The antibody in this run covered a mostly helical face of a carrier domain-containing protein from Roseobacteraceae. Exposed leucine, methionine and phenylalanine side chains made up a greasy stretch of that face, with an arginine beside them and acidic residues around the rim.

Target sequence: MADDVRDKVILIVQDTLRAESGRDDLLVAPEDSMDTVPEWDSLNFMRVFLSINEAFEITPDFDDAIHYTSVAKLTDFLREQVT

Starting antibody Fv: VH: QVQLQQSGGGSVKPGGSLKLSCSASGFSVSTSWMSWVRQTPEKRLEWVASMWRRTYRFYPDTVKGRFTISRDTVKNIVYLQMSSLRSEDTAMYYCVRSKGHELYWGQGTTVTVSS VL: DVLLTQTPLSLPVSLGEQASISCRSSQSVLSDFFDGLIEWYLQKPGQSPKLLIYKMSERASGVPDRFSGSGSGTDFTLKISRVEAEDLGIYYCFQPLFTSPTFGGGTKLEIK

This is the structural model for those sequences.
Amino acid sequence: MADDVRDKVILIVQDTLRAESGRDDLLVAPEDSMDTVPEWDSLNFMRVFLSINEAFEITPDFDDAIHYTSVAKLTDFLREQVT
Amino acid sequence: QVQLQQSGGGSVKPGGSLKLSCSASGFSVSTSWMSWVRQTPEKRLEWVASMWRRTYRFYPDTVKGRFTISRDTVKNIVYLQMSSLRSEDTAMYYCVRSKGHELYWGQGTTVTVSS
Amino acid sequence: DVLLTQTPLSLPVSLGEQASISCRSSQSVLSDFFDGLIEWYLQKPGQSPKLLIYKMSERASGVPDRFSGSGSGTDFTLKISRVEAEDLGIYYCFQPLFTSPTFGGGTKLEIK
């Protein structure tokens, strides 16, 4: 399947942000980031970080935090982990 | 409408055990970020346990191995099991629910550990 | 662990004076995320803490505009431009990092 990692990232981020904000219609696109999605703020960053780590079975490590600020960065980071 | 009703405190000697209970209403503990925060006699606030989802449980080094946060999703109760208690564990213990930027606090339960 | 050091521990003021409370974190490597997370709470006697400021500088609903938060890096400040009697209590800074959330040691605001 082309880009299963990216699609999984989008789904997790979108579902997490919907749950925390109550906006069931919120959509996350491949180009989205904390800068483009108002609901993806500093507090919800932590929820997204943990949700992704749980889904990909990664032990949380804050040294990796910079990779979790956009769909693109996160996808690239996770592709390296699942090689 | 959100309420956290706590119980289970008391006095114990060093080395003893207690289990604190936090009965929640107005929301489900299974879908919420739940925590225990204690306030010492010196009025310091210390986060001592958090839980979220099935897998996430966090403890500071000061209580790790001695305290266990758990829940009963049917009864909608959060627990704090405390063992090997020390005098420095004496505090008012609060059950706390996080939603967005708001914290919802229980009424507090006193734990006293003394000889 | 991120340690938060508050100063002063006790702050006597006269009504109508400005009060300033400092909070300093021990860990600067997460400063950009930490800056966005800093919260300030007021605990009045017999009550649980109540949120005053979130995201370092945003006032919670119902909080008067005499309260303001600021800071950057490892240094954060809560200011009260004109202290009123209802402002008495213990103020805490807080960082909600989920793996090790921590409170500052508290600052007791009291009237001279």
């Amino acid at each position: 399947m082309a880009d299963d990692v990216r699609d999984k990232v989008i789904l997790i981020v979108q579902d997490t942000l919907r749950a925390e904000s109550g906006r069931d219609d919120l959509l996350v696109a491949p180009e989205d980031s904390m800068d483009t999605v108002p609901e993806w703020d500093s507090l919800n960053f932590m929820r997204v970080f943990l949700s992704i780590n749980e889904a990909f079975e990664i032990t949380p490590d804050f040294d990796d935090a910079i990779h979790y600020t956009s769909v693109a960065k996160l996808t690239d980071f996770l592709r390296e982990q699942v090689t | 409408q959100v309420q956290l009703q706590q119980s289970g405190g008391g006095s114990v000697k060093p080395g003893g055990s207690l289990k604190l209970s936090c009965s929640a209403s107005g929301f489900s503990v299974s879908t919420s970020w739940m925590s225990w925060v204690r306030q010492t006699p010196e009025k310091r606030l210390e986060w001592v346990a958090s839980m979220w989802r099935r897998t996430y449980r966090f403890y500071p080094d000061t209580v790790k191995g001695r305290f266990t946060i758990s829940r009963d999703t049917v009864k909608n109760i959060v627990y704090l099991q405390m063992s090997s208690l020390r005098s420095e564990d004496t505090a008012m213990y609060y059950c706390v629910r996080s939603k967005g930027h708001e914290l919802y606090w229980g009424q507090g339960t006193t734990v006293t550990v003394s000889s | 662990d991120v340690l938060l050091t508050q100063t002063p521990l006790s702050l006597p003021v006269s009504l109508g004076e400005q009060a300033s409370i400092s909070c300093r974190s021990s860990q600067s490597v997460l400063s950009d995320f930490f800056d966005g997370l800093i919260e300030w709470y007021l605990q009045k006697p017999g009550q649980s803490p109540k949120l005053l400021i979130y995201k370092m500088s945003e006032r919670a609903s119902g909080v008067p505009d005499r309260f303001s938060g600021s800071g950057s890096g490892t240094d954060f400040t809560l200011k009260i431009s004109r202290v009123e009697a209802e402002d008495l209590g213990i103020y805490y800074c807080f960082q909600p990092l989920f793996t090790s959330p921590t409170f500052g040691g508290g600052t007791k605001l009291e009237i001279k």

Nothing here was measured: the structures were predicted, and every effect rests on a computed assessment of the interface. Residues are numbered sequentially along each chain, without an antibody numbering scheme. Each design was compared with its parent, the best design up to that point.

The first design made the change heavy S98A in CDR-H3, where the serine only grazed target R47. The modelled interaction was essentially unchanged, and the parent stayed. Alanine grazed R47 too, so the hydroxyl was probably contributing little.

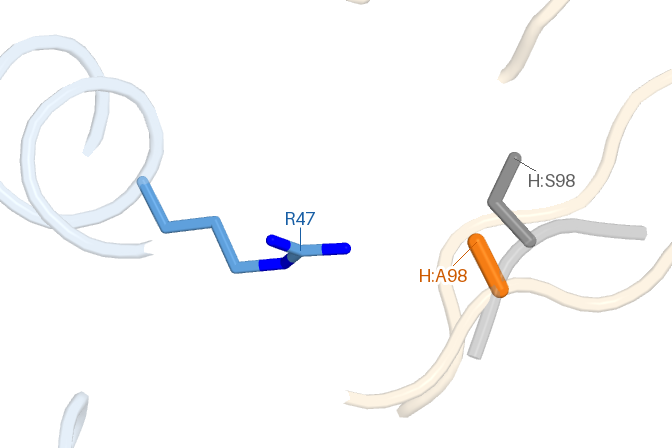
Heavy S98A beside target R47, with the old side chain in gray, the new one in orange and target residues in blue. In every panel, a dashed line is a polar contact in that particular model; a bond that most other predictions lack is treated as absent in the text.

Heavy W33E replaced a CDR-H1 tryptophan that lay against target R47 and L50. This gave a predicted gain and became the parent. The glutamate formed a salt bridge with R47, although it also sat near the like-charged target E20. Heavy G100 and T55 picked up backbone hydrogen bonds to target R47 and E54, respectively. Removing the bulky indole may have let the neighboring loops settle, so the new charge need not explain the gain.

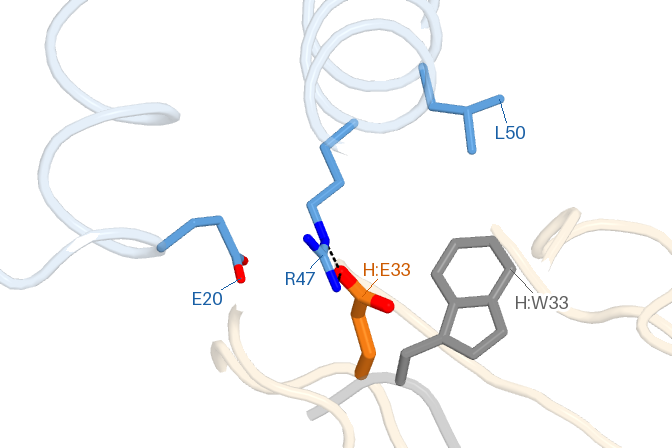
Heavy W33E with target E20, R47 and L50.

Heavy R53P came together with light F33I/T99S. The arginine had bonded to target S51 and E54, the phenylalanine had rested on target F45 and T69, and the threonine had brushed target F62. The result was a large predicted loss, and the antibody could no longer be placed with confidence. Proline cannot make arginine's polar contacts and may have distorted CDR-H2, but the three changes could not be separated.

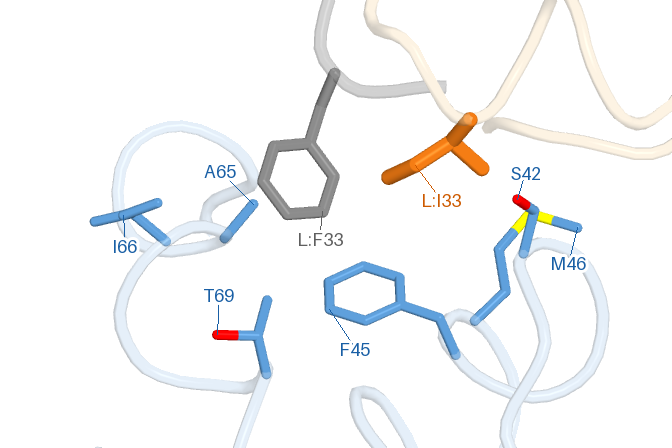
Light F33I, laid onto the parent's pose, with target S42, F45, M46, A65, I66 and T69.

Another design combined heavy W52M/G100Q with light P96W. Heavy W52 had covered target R47 and L50, the G100 backbone had bonded to target E20 and R47, and light P96 had touched target L43. The set was expected to hurt. The new residues at heavy 100 and light 96 kept similar contacts, but methionine no longer packed against R47. Heavy R53 also traded target E54 for E20 and came close to the positive R47, a rearrangement that may have been costly.

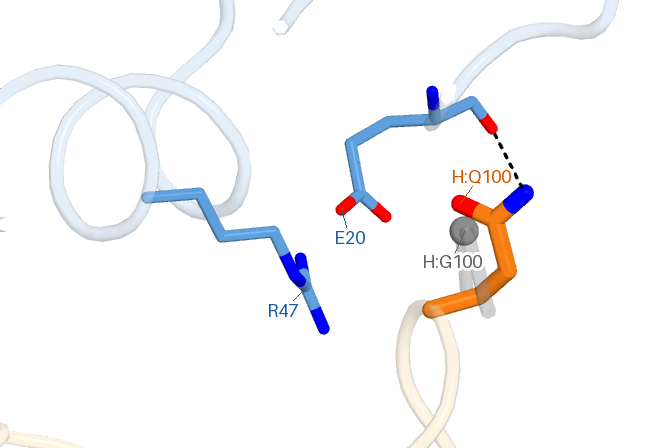
Heavy G100Q with target E20 and R47.

Heavy W52E changed that same CDR-H2 tryptophan alone, removing its ring from target R47 and L50. The modelled interaction got weaker. Glutamate still touched L50 but lay near the negative target E54, and heavy R53 lost its bonds to target S51 and E54. This spot probably suited an aromatic ring better than an acid.

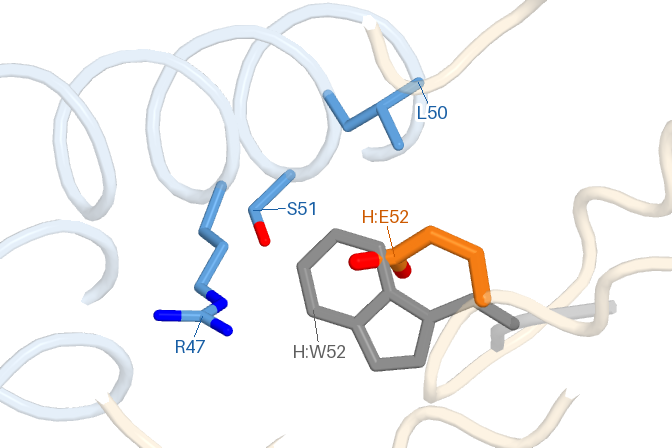
Heavy W52E with target R47, L50 and S51.

Further along the loop, heavy T55D replaced a threonine that held target E54 through side-chain and backbone hydrogen bonds. A large predicted loss followed, with no reliable pose to inspect. Aspartate would put a negative charge where a hydroxyl had met a carboxylate, so repulsion is the likely cause.

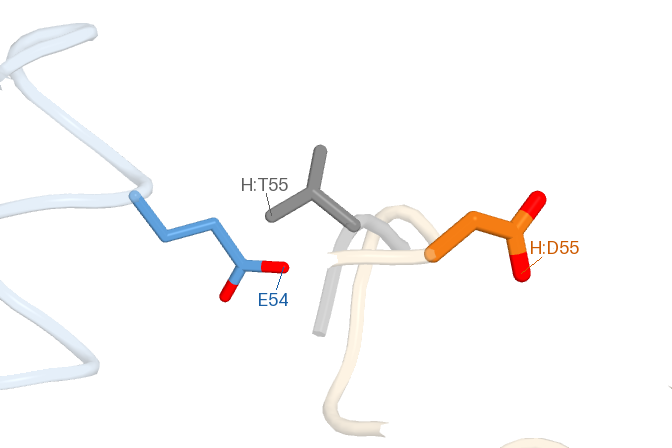
Heavy T55D with target E54.

Heavy W52Y returned to the tryptophan over target R47 and L50. This change was expected to help, and it was carried forward alongside heavy W33E. Tyrosine kept both packing contacts and added a hydrogen bond to target S51, while heavy E33 no longer sat close to target E20. The phenol seems to have supplied both a flat face for packing and a polar tip for the serine.

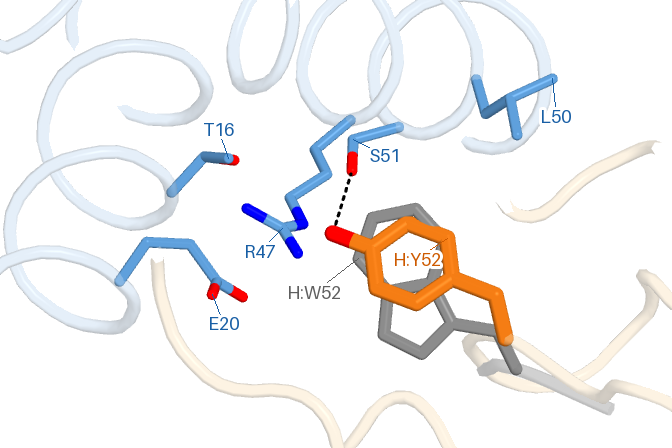
Heavy W52Y with target T16, E20, R47, L50 and S51.

Heavy R53S was then joined with light F33I/K55Y. In the parent, heavy R53 bonded to target S51 and E54, light F33 lay on target M34, F45 and T69, and light K55 paired with target D41. The modelled interaction got much weaker. Serine made a hydrogen bond to E54, isoleucine kept much of the packing, and tyrosine merely skimmed target S42. Salt bridges to both E54 and D41 were gone, a plausible cause, though no single change could be blamed.

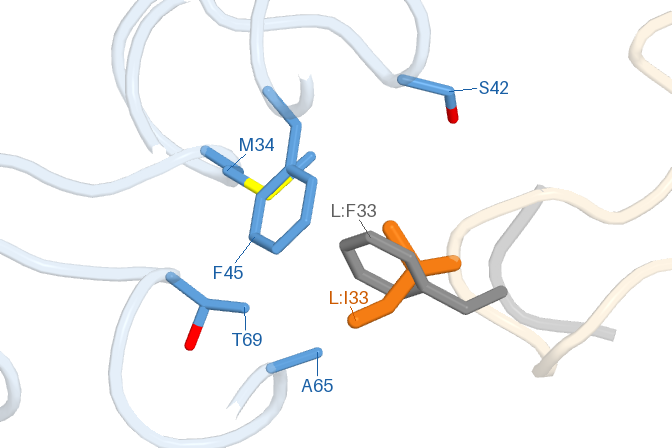
Light F33I with target M34, S42, F45, A65 and T69.

Heavy S28T altered a CDR-H1 serine that had no lasting contact with the target. The prediction hardly moved, and the change was not kept. Threonine made no steady contact either, so its extra methyl presumably had nothing to act on.

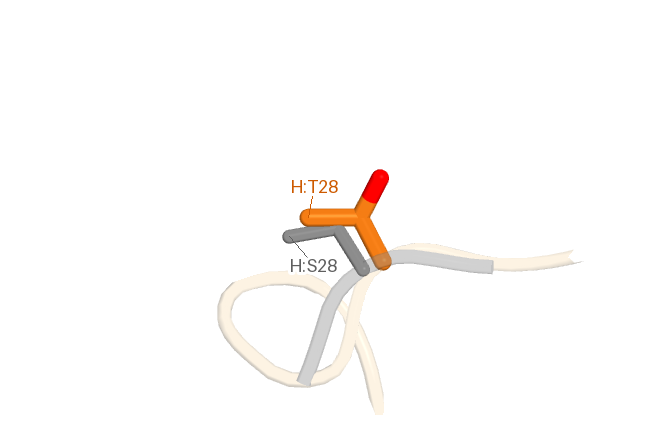
Heavy S28T, with no target residue near enough to be drawn.

In heavy R54N, the original arginine met target E54 through a backbone hydrogen bond. The swap produced a predicted loss. Asparagine preserved that bond, and the contact that disappeared was a distant one, between light L30 and target F62. The contacts do not explain this well, although a positive charge near E54 may have been useful at longer range.

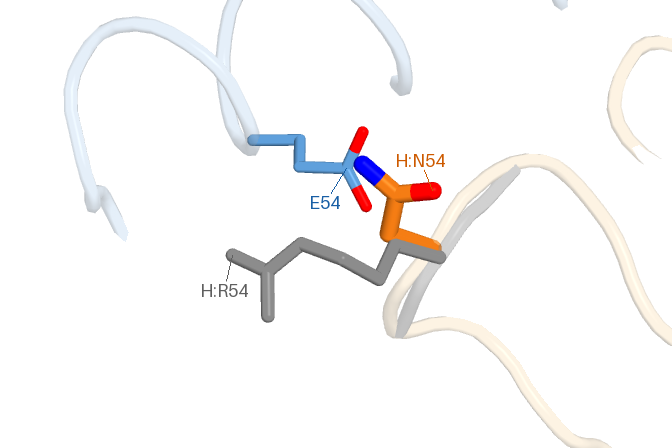
Heavy R54N with target E54.

Heavy E33Y was tried with light V29L/I38L. The glutamate had formed the salt bridge with target R47, while neither light residue steadily touched the target. Together they were expected to hurt. Tyrosine packed against R47 and both leucines stayed out of contact. Elsewhere, heavy G100 lost its bond to R47, and light L30 and L97 left target F62 and M46. Despite some new light-chain contacts, the loops may have fitted less well.

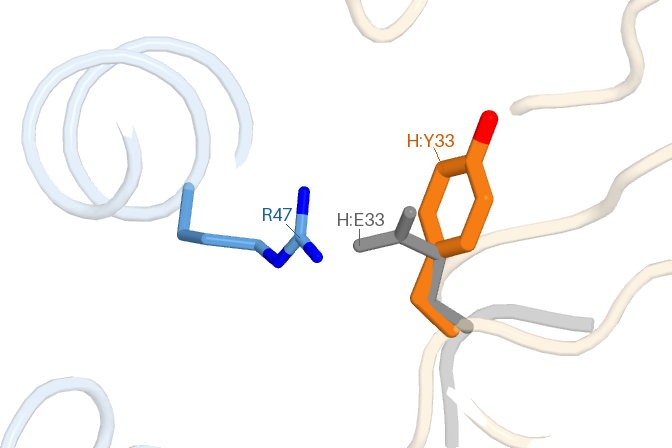
Heavy E33Y, from the combined design, with target R47.

Heavy E33Y was also made alone, again removing the acid paired with target R47. It brought no clear predicted change, and the parent stood. This time tyrosine had no steady contact, but heavy S98 formed a hydrogen bond to R47, perhaps compensating. The salt bridge was therefore dispensable in the model, and the preceding loss probably involved the light-chain changes, by themselves or in combination with the tyrosine.

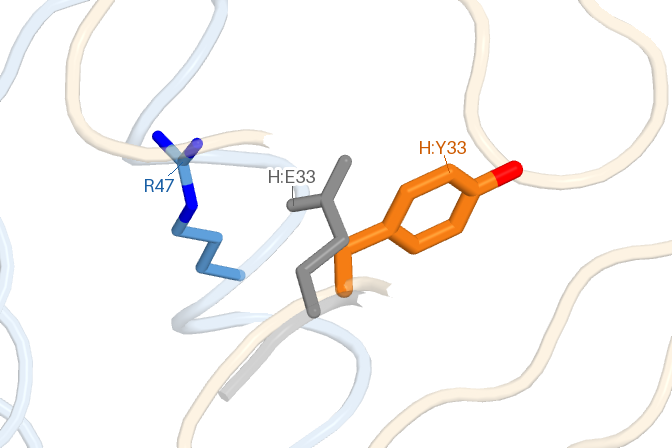
Heavy E33Y, as a single change, with target R47.

Light F98L shrank a CDR-L3 side chain that rested on target M46, R47 and L50. The modelled interaction held about level, and the change was left behind. Leucine kept only the L50 contact, suggesting that a smaller hydrophobic group was enough here.

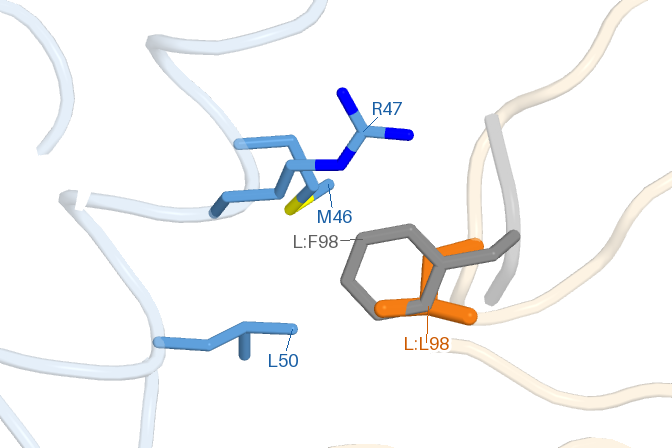
Light F98L with target M46, R47 and L50.

Heavy K99E reversed the charge of a CDR-H3 lysine lying against target E20. It was expected to hurt badly. The glutamate had no stable target contact, most likely because the two acids repelled each other.

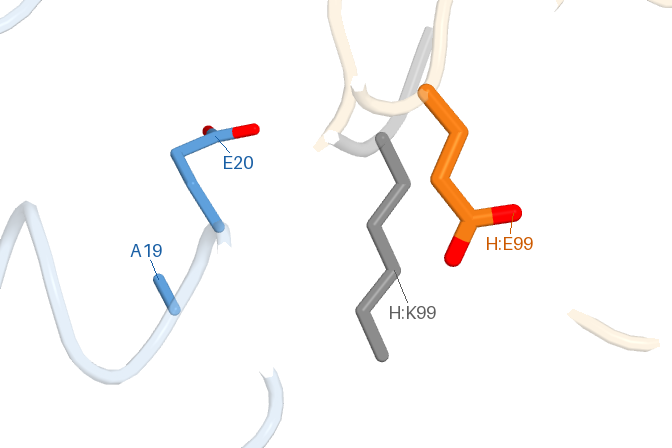
Heavy K99E with target A19 and E20.

Heavy F58L/G100R was paired with light L97W. Heavy F58 had touched target L50, the G100 backbone had bonded to target E20 and R47, and light L97 had met target M46. The predicted loss was large, and the complex had no dependable pose. An arginine next to R47 could have been repelled, or the tryptophan could have crowded the interface, but neither idea was tested separately.

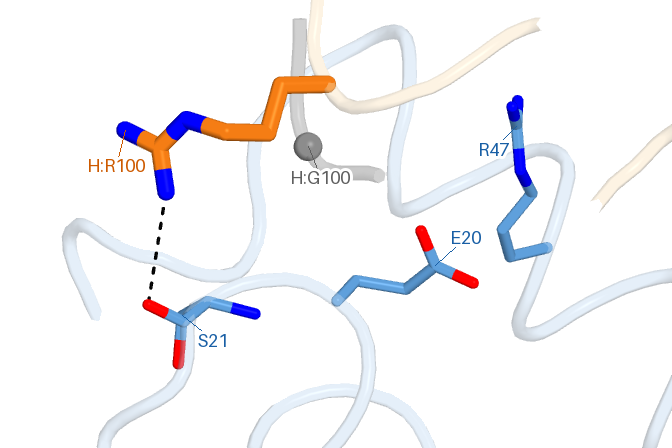
Heavy G100R with target E20, S21 and R47.

Heavy S32Y/K99Q was combined with light S31K. Neither serine had a steady target contact, and the lysine lay against target E20. The modelled interaction got stronger, making this the new parent. Heavy Y32 reached target A19, while heavy Q99 stayed against E20 and hydrogen-bonded to the A19 backbone. Light K31 remained out of contact. Heavy R53 gained a bond to target T16 and gave up its salt bridge to target E54. Broader coverage around A19 may explain the gain, but the credit belongs to the set.

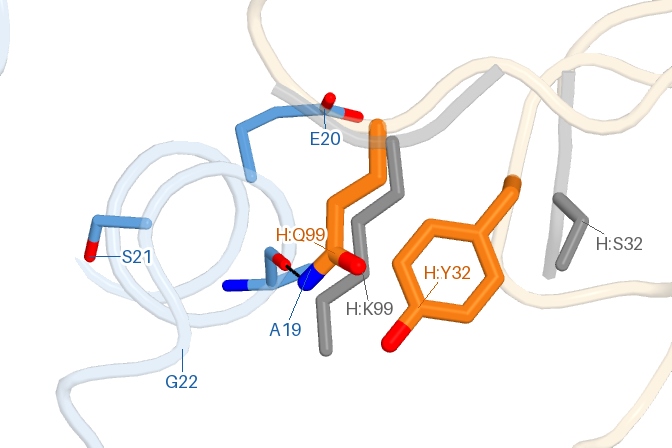
Heavy K99Q and S32Y with target A19, E20, S21 and G22.

That design was the best of the run. It carried heavy S32Y/W33E/W52Y/K99Q and light S31K, and it showed a large predicted gain over the start, with a confidently modelled interface.

Final sequence: VH: QVQLQQSGGGSVKPGGSLKLSCSASGFSVSTYEMSWVRQTPEKRLEWVASMYRRTYRFYPDTVKGRFTISRDTVKNIVYLQMSSLRSEDTAMYYCVRSQGHELYWGQGTTVTVSS VL: DVLLTQTPLSLPVSLGEQASISCRSSQSVLKDFFDGLIEWYLQKPGQSPKLLIYKMSERASGVPDRFSGSGSGTDFTLKISRVEAEDLGIYYCFQPLFTSPTFGGGTKLEIK

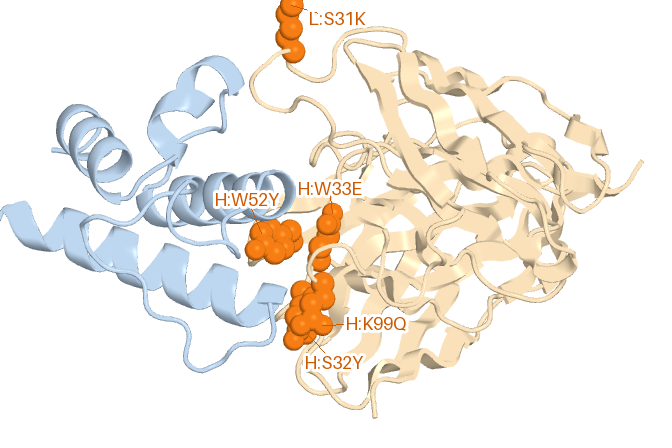
The whole final complex, with the target in pale blue, the binder in pale orange and side chains that differ from the start as orange spheres.

For this target, the predictions favor a binder centered on its R47 and L50. Tyrosine did best among the residues tried at heavy 52, covering both and bonding to target S51, with heavy Y56 and F58 also on L50. At heavy 33, glutamate improved on tryptophan and tyrosine later did about as well, so a charge there appears optional. Heavy G100 offered backbone bonds to target E20 and R47, and both designs that replaced it fared worse, although each carried other changes.

The acidic rim favored hydrogen-bond donors and positive groups: heavy R54 and T55 by target E54, heavy R53 by target S51, and lysine or glutamine at heavy 99 by target E20. Light K55 paired with target D41 and heavy Y32 covered target A19, though neither was tested alone. The greasy stretch, including target F45, M46, F62 and I66, was met by hydrophobic light L30, F33, F34 and F98, with leucine tolerated at light 98. The clearest thing to avoid is an acid at heavy 52, 55 or 99, where it would face the target's own glutamates and where each attempt brought a predicted loss.